The target was ClpQ, the peptidase subunit of a bacterial ATP-dependent protease. Its site combined a helical face with neighbouring strands and a loop, forming a hydrophobic patch bordered by charged residues.

Target sequence: MSSFHATTIFAVQHKGRSAMSGDGQVTFGQAVVMKHTARKVRKLFNGKVLAGFAGSVADAFTLFEKFEAKLEEYNGNLKRAAVELAKEWRSDKVLRKLEAMLIVMNQDTLLLVSGTGEVIEPDDGILAIGSGGNYALAAGRALKKHAGESMSASEIARAALETAGEICVYTNDQIILEELE

Starting minibinder, 66 residues: LRLPDSLSPSAARVLRRFDDMFGPTEFVPQDRELDDEGRRRVRIEAYFDARYYDFYFRDGRFVFVR

This is the structural model for those sequences.
């Protein structure tokens, strides 16, 4: 059965700042845009953590809520919360079937959490997920490498999402951008 | 989003967050409060796709939505 998908999230740590961007599009099946304004990036833990998700609407929301519960349980320890979610995600019969990915970050740490039990910390402080993720990633890497001295983390995050939207039919230009203070 | 007073504050928070992310939504009253496994099921309808989303809670804690 076709499902609804949240499509592109990008995150970067740059010049001591942490920013995350995402588009608003929800697509049904391969071709039908059902929503332009979904809010796929959120601040958590009194504004100290950013989280963004991609995948089916129900599955991604489930994992997002479970991550927040882990984050509260472990008093904001981002790495511990992510590892415990990945363990539960991999081993639980219901959660194993979920099709979603989650990017989470605080000022110090940026992580990807997958349903196969992986928790990935990038070497270069950049992650992206969703249908337009590889386009956003390529743009963000190029910007950080070649224009990073003149751009803030938020500027890179917005531009990376804008570039992905120019290429990916599943990524719109209704960008939600969040930065940690 | 209007929710019944019988929902715990934590359950209401989960549903309102879904509404903030993907709303507007509408609460759909159910004849039964528990499913066959003893979980509380709360149904809402999302306007953007006209679909029901069933939120499952056990002991006041969110388990999943589908």
């Amino acid at each position: 059965m076709s499902s609804f998908h949240a499509t592109t999230i990008f995150a970067v740590q740059h010049k001591g700042r942490s920013a995350m961007s995402g588009d608003g599009q929800v697509t049904f099946g391969q071709a039908v845009v059902m929503k332009h304004t979904a809010r796929k990036v959120r601040k958590l833990f009194n504004g100290k953590v950013l989280a963004g998700f991609a995948g089916s609407v129900a599955d991604a929301f489930t994992l997002f809520e479970k991550f927040e519960a882990k984050l509260e349980e472990y008093n904001g320890n981002l790495k511990r919360a992510a590892v415990e979610l990945a363990k539960e995600w991999r081993s639980d019969k219901v959660l194993r079937k979920l099709e979603a990915m989650l990017i989470v970050m605080n000022q110090d740490t940026l992580l990807l959490v997958s349903g196969t039990g992986e928790v990935i910390e990038p070497d270069d402080g950049i992650l992206a997920i969703g249908s337009g993720g590889n386009y956003a990633l390529a743009a963000g890497r190029a910007l950080k490498k070649h224009a990073g001295e003149s751009m803030s983390a938020s500027e890179i995050a917005r531009a990376a999402l804008e570039t992905a939207g120019e290429i990916c039919v599943y990524t719109n230009d209704q960008i939600i951008l969040e930065e940690l203070e | 989003l209007r929710l019944p007073d019988s929902l715990s504050p934590s359950a209401a928070r989960v549903l309102r967050r879904f509404d903030d992310m993907f709303g507007p939504t509408e609460f759909v009253p159910q004849d039964r409060e528990l499913d066959d496994e003893g979980r509380r099921r709360v149904r809402i309808e999302a306007y953007f796709d006209a679909r029901y989303y069933d939120f499952y809670f056990r002991d006041g804690r969110f388990v999943f939505v589908r």

On the binder's helix, Phe18, Met21 and Phe22 covered the patch around target Phe53, Val57 and Phe61, flanked by salt bridges from Arg13, Arg17 and Asp20. The binder's Phe48 loop lay against target Phe4 and Met34, and its C-terminal strand ran past target Thr62. Every structure and binding outcome here came from prediction rather than measurement.

The first design put histidine in place of Arg17 and proline in place of Arg32, which helped predicted binding. Arg17 had formed salt bridges with target Glu65 and Glu68 but sat near the like charge of target Arg42. His17 gave up those bridges, stayed against target Phe61 and hydrogen-bonded to target Glu65. Reduced repulsion may have helped, although Pro32, in a loop off the interface, could also have contributed. This design became the current lead.

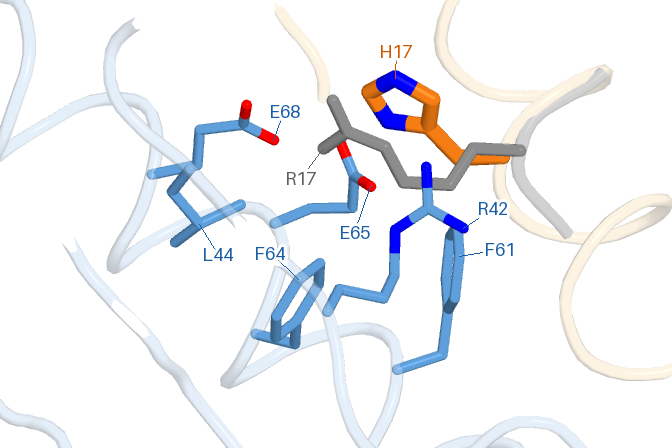
Histidine (orange) in place of Arg17 (gray), with target residues including Arg42, Phe61, Glu65 and Glu68 in blue. Throughout, dashed lines are the polar contacts of just the one model drawn; a bond that most other predictions lack is treated as absent in the text.

A design with tyrosine in place of Phe22, glutamate in place of Asp49, tryptophan in place of Phe62 and glutamate in place of Val65 showed a large loss in computed affinity. It could not be placed reliably on the target. Phe22 and Val65 had occupied largely nonpolar surroundings, which may have accommodated a hydroxyl and a charge poorly.

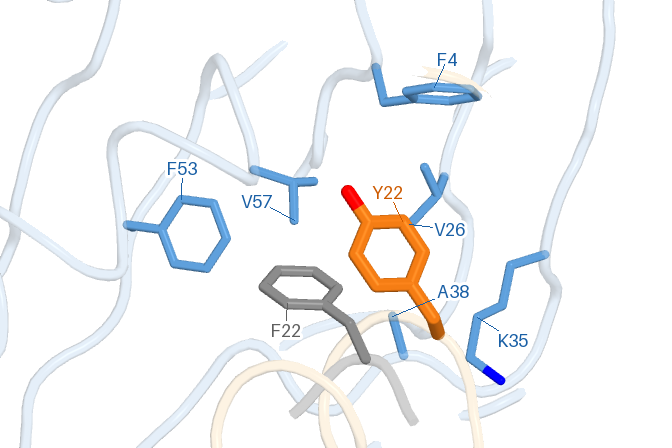
Tyrosine in place of Phe22, beside target Val26, Ala38, Phe53 and Val57.

With glutamate in place of Asp20 and tyrosine in place of Phe62, predicted affinity came out far behind the current lead. Asp20 had paired with target Arg39 and Arg42, and Phe62 had rested on target Phe61, Thr62 and Glu65. Both edits were conservative, yet no dependable complex emerged to explain the loss.

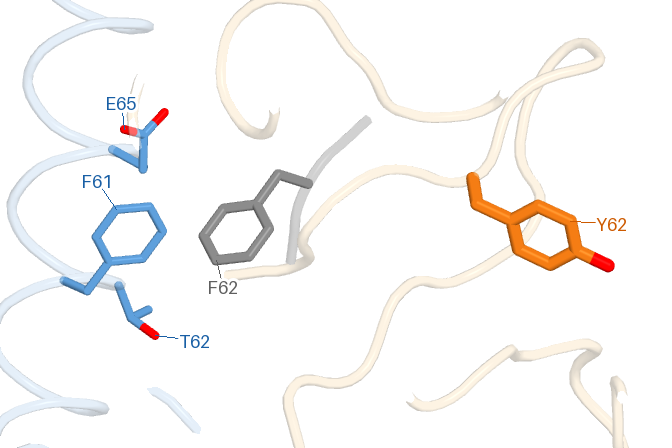
Tyrosine in place of Phe62, laid onto the earlier design's pose beside target Phe61, Thr62 and Glu65.

When the binder received glutamate in place of Asp20, isoleucine in place of Phe22, glutamate in place of Tyr53 and glutamine in place of Phe62, modelled affinity fell sharply. The binding mode became uncertain. The edits removed aromatic rings that had covered target Val57 and Phe61, plausibly leaving too little hydrophobic contact.

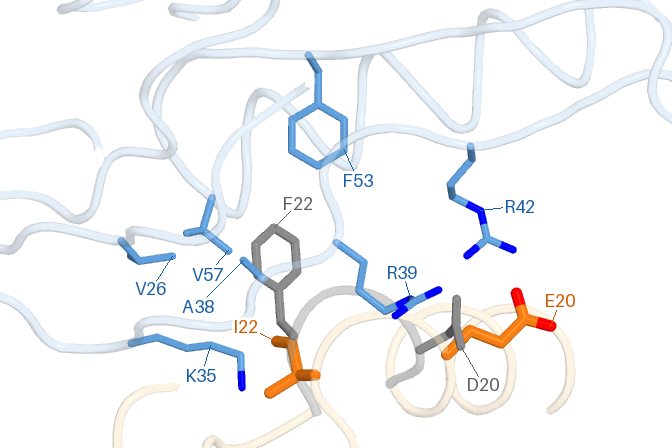
Isoleucine in place of Phe22 and glutamate in place of Asp20, laid onto the earlier design's pose near target Arg39, Arg42, Phe53 and Val57.

Threonine in place of Phe18, arginine in place of Asp20, methionine in place of Phe48 and tryptophan in place of Tyr53 were predicted to make a much looser binder. Its position was unresolved, but Arg20 would have brought positive charge toward target Arg39 and Arg42, and the small Thr18 would probably have covered less of target Val57 and Phe61.

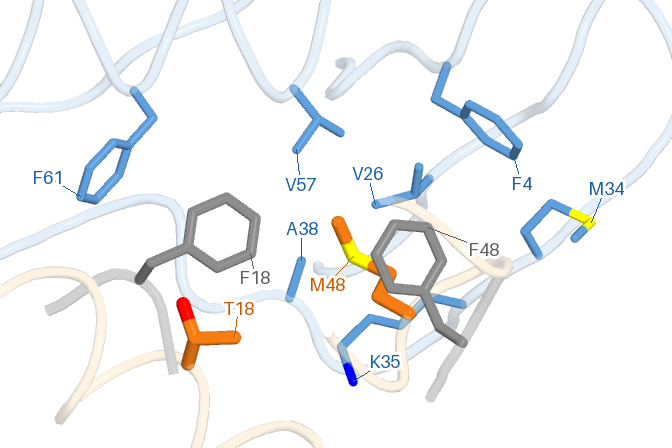
Methionine in place of Phe48 and threonine in place of Phe18, laid onto the earlier design's pose near target Phe4, Met34, Val57 and Phe61.

The next design combined leucine in place of Val14 with glutamate in place of Met21, which greatly hurt predicted binding. Leu14 added contact with target Glu65. Glu21 formed a salt bridge with target Arg39, but lost methionine's backbone hydrogen bond to that residue and its packing against target Arg42, Phe53, Phe61 and Phe64. The binder's Arg13 also lost its bridge to target Glu68. The new charge pair apparently could not compensate for vacating the hydrophobic patch.

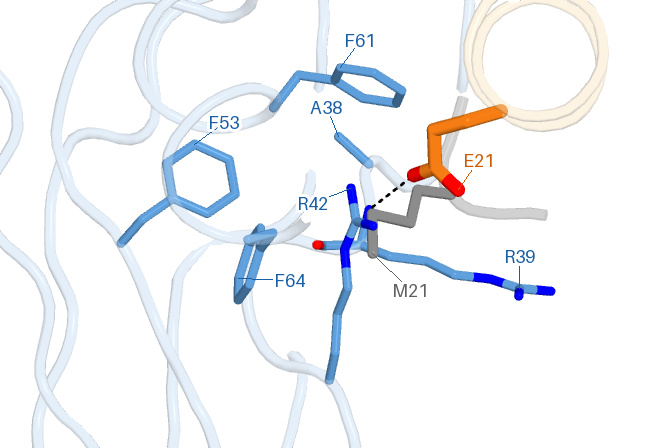
Glutamate in place of Met21, among target Arg39, Arg42, Phe53, Phe61 and Phe64.

A design carrying glutamate in place of Asp20 and leucine in place of the binder's Phe64 registered a large loss in predicted affinity. No trustworthy arrangement was found. The longer acid may have fitted the target's arginines less well, or leucine may have failed to replace the ring against target Thr62 and Val94.

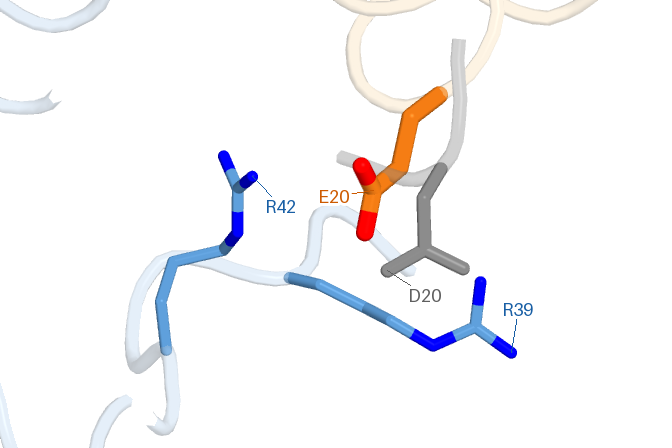
Glutamate in place of Asp20, beside target Arg39 and Arg42.

With isoleucine in place of Phe55 and leucine in place of Val65, computed affinity trailed the current lead by a wide margin. Leu65 preserved valine's contacts with target Ala58, Phe61 and Thr62, whereas Ile55 no longer reached target Phe61. Losing that aromatic pairing was a plausible cause, though the extra bulk of Leu65 could not be excluded.

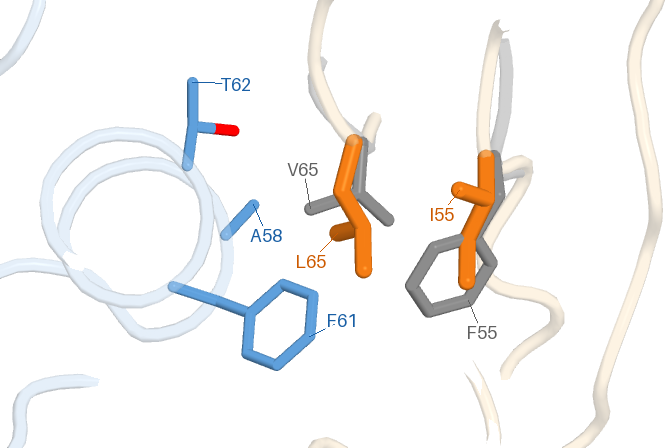
Leucine in place of Val65 and isoleucine in place of Phe55, near target Ala58, Phe61 and Thr62.

When glutamine was put in place of Glu45 and glutamate in place of Tyr47, predicted affinity rose. Neither position made lasting contact with the target before or after, so the contacts did not explain the gain. Together the edits moved a negative charge from a strand into the loop beside the binder's Phe48, and both were carried into the current lead.

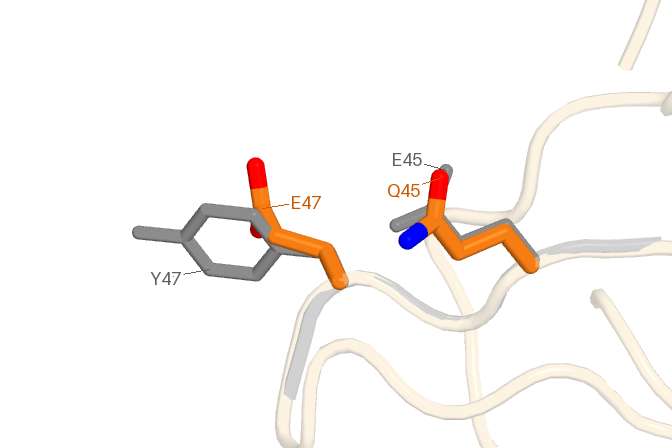
Glutamine in place of Glu45 and glutamate in place of Tyr47, with no target residue close enough to draw.

Glutamate in place of Arg2 and asparagine in place of Asp54 were expected to leave the binder about as tight as before. Consistent with this, neither the old nor the new side chains engaged the target. The edits were not retained.

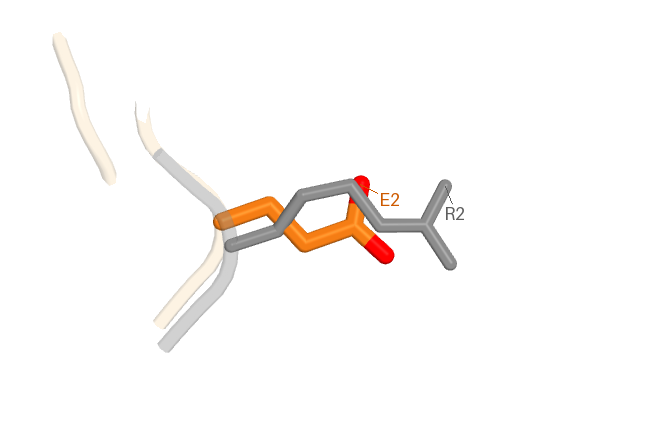
Glutamate in place of Arg2, with no target residue nearby.

Another design introduced leucine in place of Phe18, tryptophan in place of both Phe22 and Phe55, and alanine in place of the binder's Phe64, severely impairing predicted binding. It had no well-defined placement. Each phenylalanine had touched nonpolar target residues, so the smaller replacements may have left gaps while the tryptophans crowded the site.

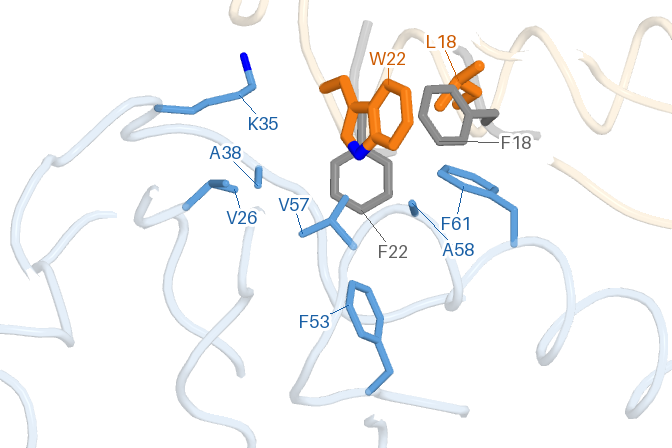
Tryptophan in place of Phe22 and leucine in place of Phe18, near target Val26, Phe53, Val57 and Phe61.

The design with leucine in place of Phe18, tyrosine in place of Phe48, arginine in place of Phe62 and lysine in place of Arg66 showed a steep drop in computed affinity. Its new contacts could not be established. The rings of Phe18 and Phe62 had both met target Phe61, and Arg62 might also have been repelled by target Lys66.

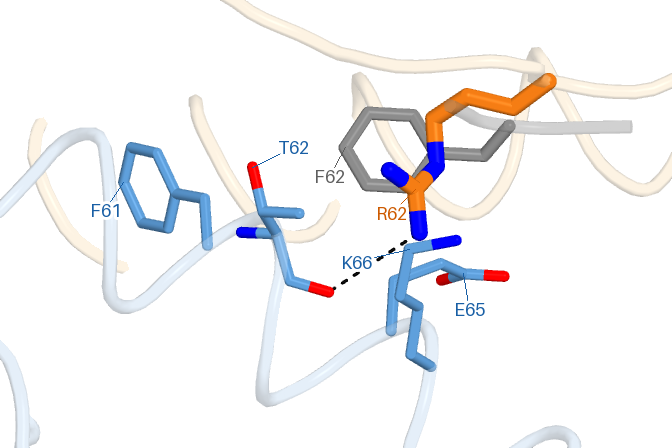
Arginine in place of Phe62, beside target Phe61, Thr62, Glu65 and Lys66.

With leucine in place of Met21, proline in place of Arg40 and asparagine in place of both Asp54 and Asp59, modelled affinity came out behind the current lead. Leu21 kept methionine's packing partners but lost the backbone hydrogen bond to target Arg39, perhaps because its branched shape shifted the helix. The other edits lay off the interface, although Pro40 could have disturbed its strand.

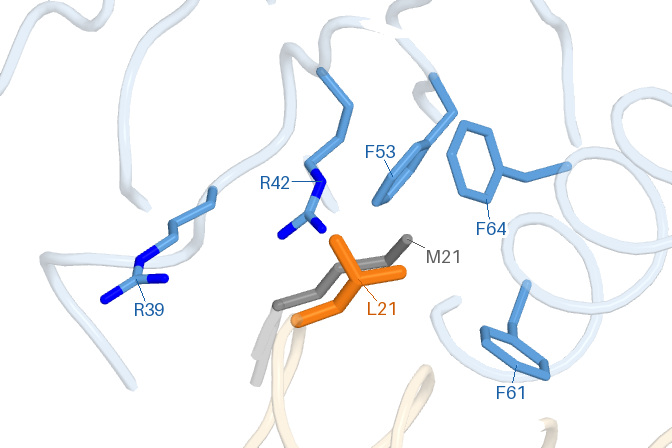
Leucine in place of Met21, among target Arg39, Arg42, Phe53, Phe61 and Phe64.

When the binder took tyrosine in place of Arg13 and leucine in place of Phe62, predicted affinity fell a long way. Tyr13 hydrogen-bonded to target Glu68, which Arg13 had only grazed in the current lead. However, Leu62 lacked the ring's contact with target Thr62, and the binder's Val65 lost touch with target Phe61. Poorer strand packing, or removal of a positive charge near the target's glutamates, may have been responsible.

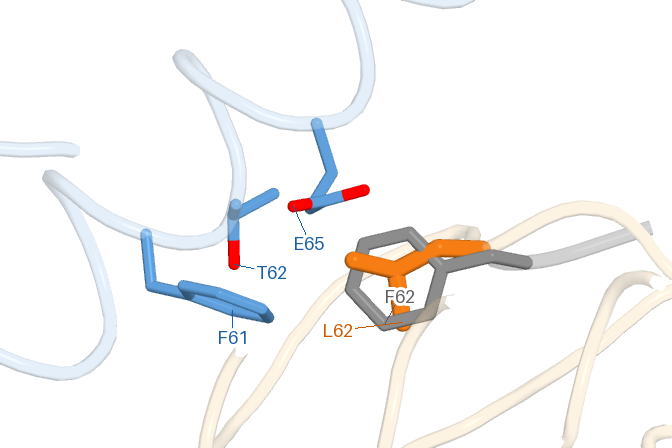
Leucine in place of Phe62, beside target Phe61, Thr62 and Glu65.

Tyrosine in place of Phe18 and tryptophan in place of Phe62 gave a binder predicted to be far looser. Although both positions stayed aromatic, the complex could not be modelled with confidence. A hydroxyl may have been unwelcome against target Val57 and Phe61, or the larger indole may have fitted poorly along the target helix.

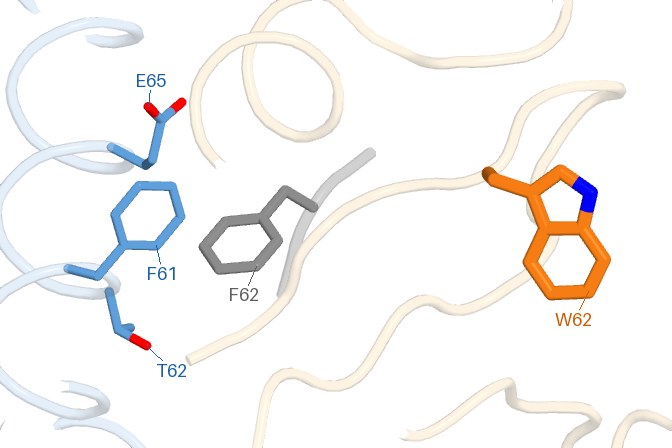
Tryptophan in place of Phe62, laid onto the earlier design's pose beside target Phe61, Thr62 and Glu65.

The following design paired glutamate in place of Asp20 with proline in place of Asp49, which hurt predicted binding. Glu20 kept the salt bridge to target Arg42, and Pro49 touched target Met34 as well as Phe4. The binder's neighbouring Phe48, however, lost target Phe4 and Val26, suggesting that proline had reshaped the loop unfavourably.

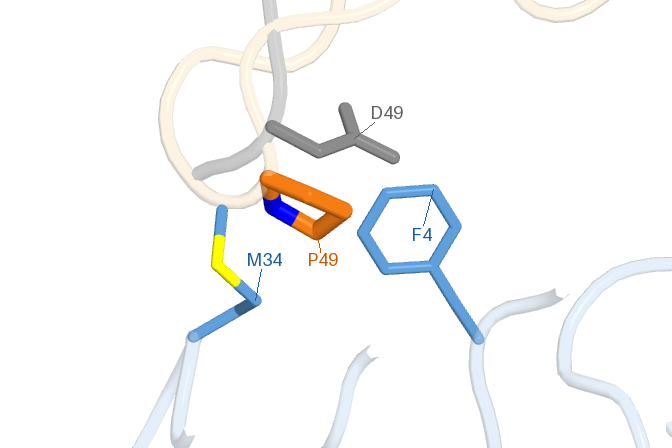
Proline in place of Asp49, beside target Phe4 and Met34.

A design bearing aspartate in place of His17, tryptophan in place of Asp49 and asparagine in place of both Phe55 and Phe62 gave a large loss in computed affinity. Its orientation on the target was uncertain. Asp17 would have faced the like charge of target Glu65, and the asparagines were probably poor substitutes for the rings around target Phe61.

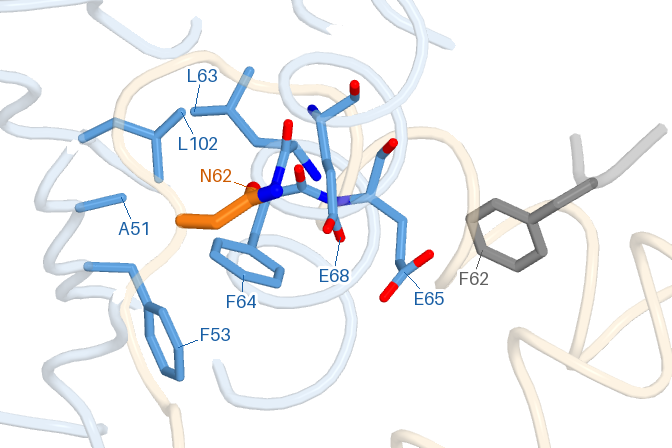
Asparagine in place of Phe62, with target residues including Phe53, Phe64, Glu65 and Glu68.

With asparagine in place of His17, glycine in place of Pro29, aspartate in place of Glu37 and asparagine in place of Asp54, predicted affinity came out ahead of the current lead. Asn17 kept the contact with target Phe61 and the hydrogen bond to target Glu65, and added a hydrogen bond to target Arg42. An amide can both donate and accept, which plausibly suited a position between opposite charges. The binder's Arg13 also gained a salt bridge to target Glu65. The other edits made no persistent contact but could have contributed, and all four were kept.

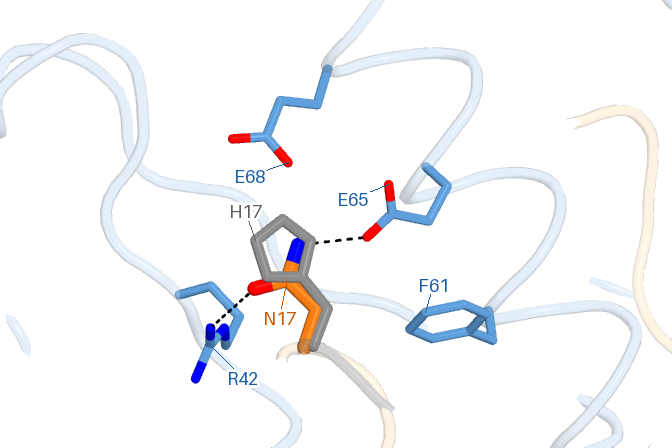
Asparagine in place of His17, among target Arg42, Phe61, Glu65 and Glu68.

This design was the best overall and was predicted, with a confidently modelled interface, to bind far better than the start. It carried Asn17, Gly29, Pro32, Asp37, Gln45, Glu47 and Asn54.

Final sequence: LRLPDSLSPSAARVLRNFDDMFGPTEFVGQDPELDDDGRRRVRIQAEFDARYYNFYFRDGRFVFVR

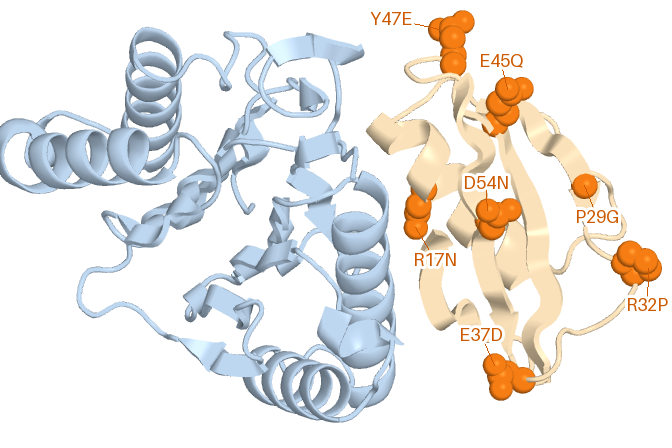
The final complex, with the target pale blue, the binder pale orange and side chains that differ from the start as orange spheres.

Because no edit was tested alone, the preferences of individual positions remained inferences. The predictions favoured a binder that covered the target's hydrophobic patch with Phe18, Met21 and Phe22, surrounded target Phe61 further with Phe55, Phe62 and Val65, and set Phe48 against target Phe4 and Val26. Every design that replaced the binder's Phe18, Phe22 or Phe62 fared far worse, even with another aromatic residue. At binder position 21, a flexible nonpolar side chain appeared to fit best.

At the charged rim, the predictions favoured a short acid at binder position 20 facing target Arg39 and Arg42, arginine at 13 facing target Glu65 and Glu68, and a neutral hydrogen-bonding residue at 17 between them. They argued against burying charge in the patch, resizing the interface rings or bringing like charges together, and favoured leaving the hydrophobic contacts intact while adjusting position 17 and residues outside the interface.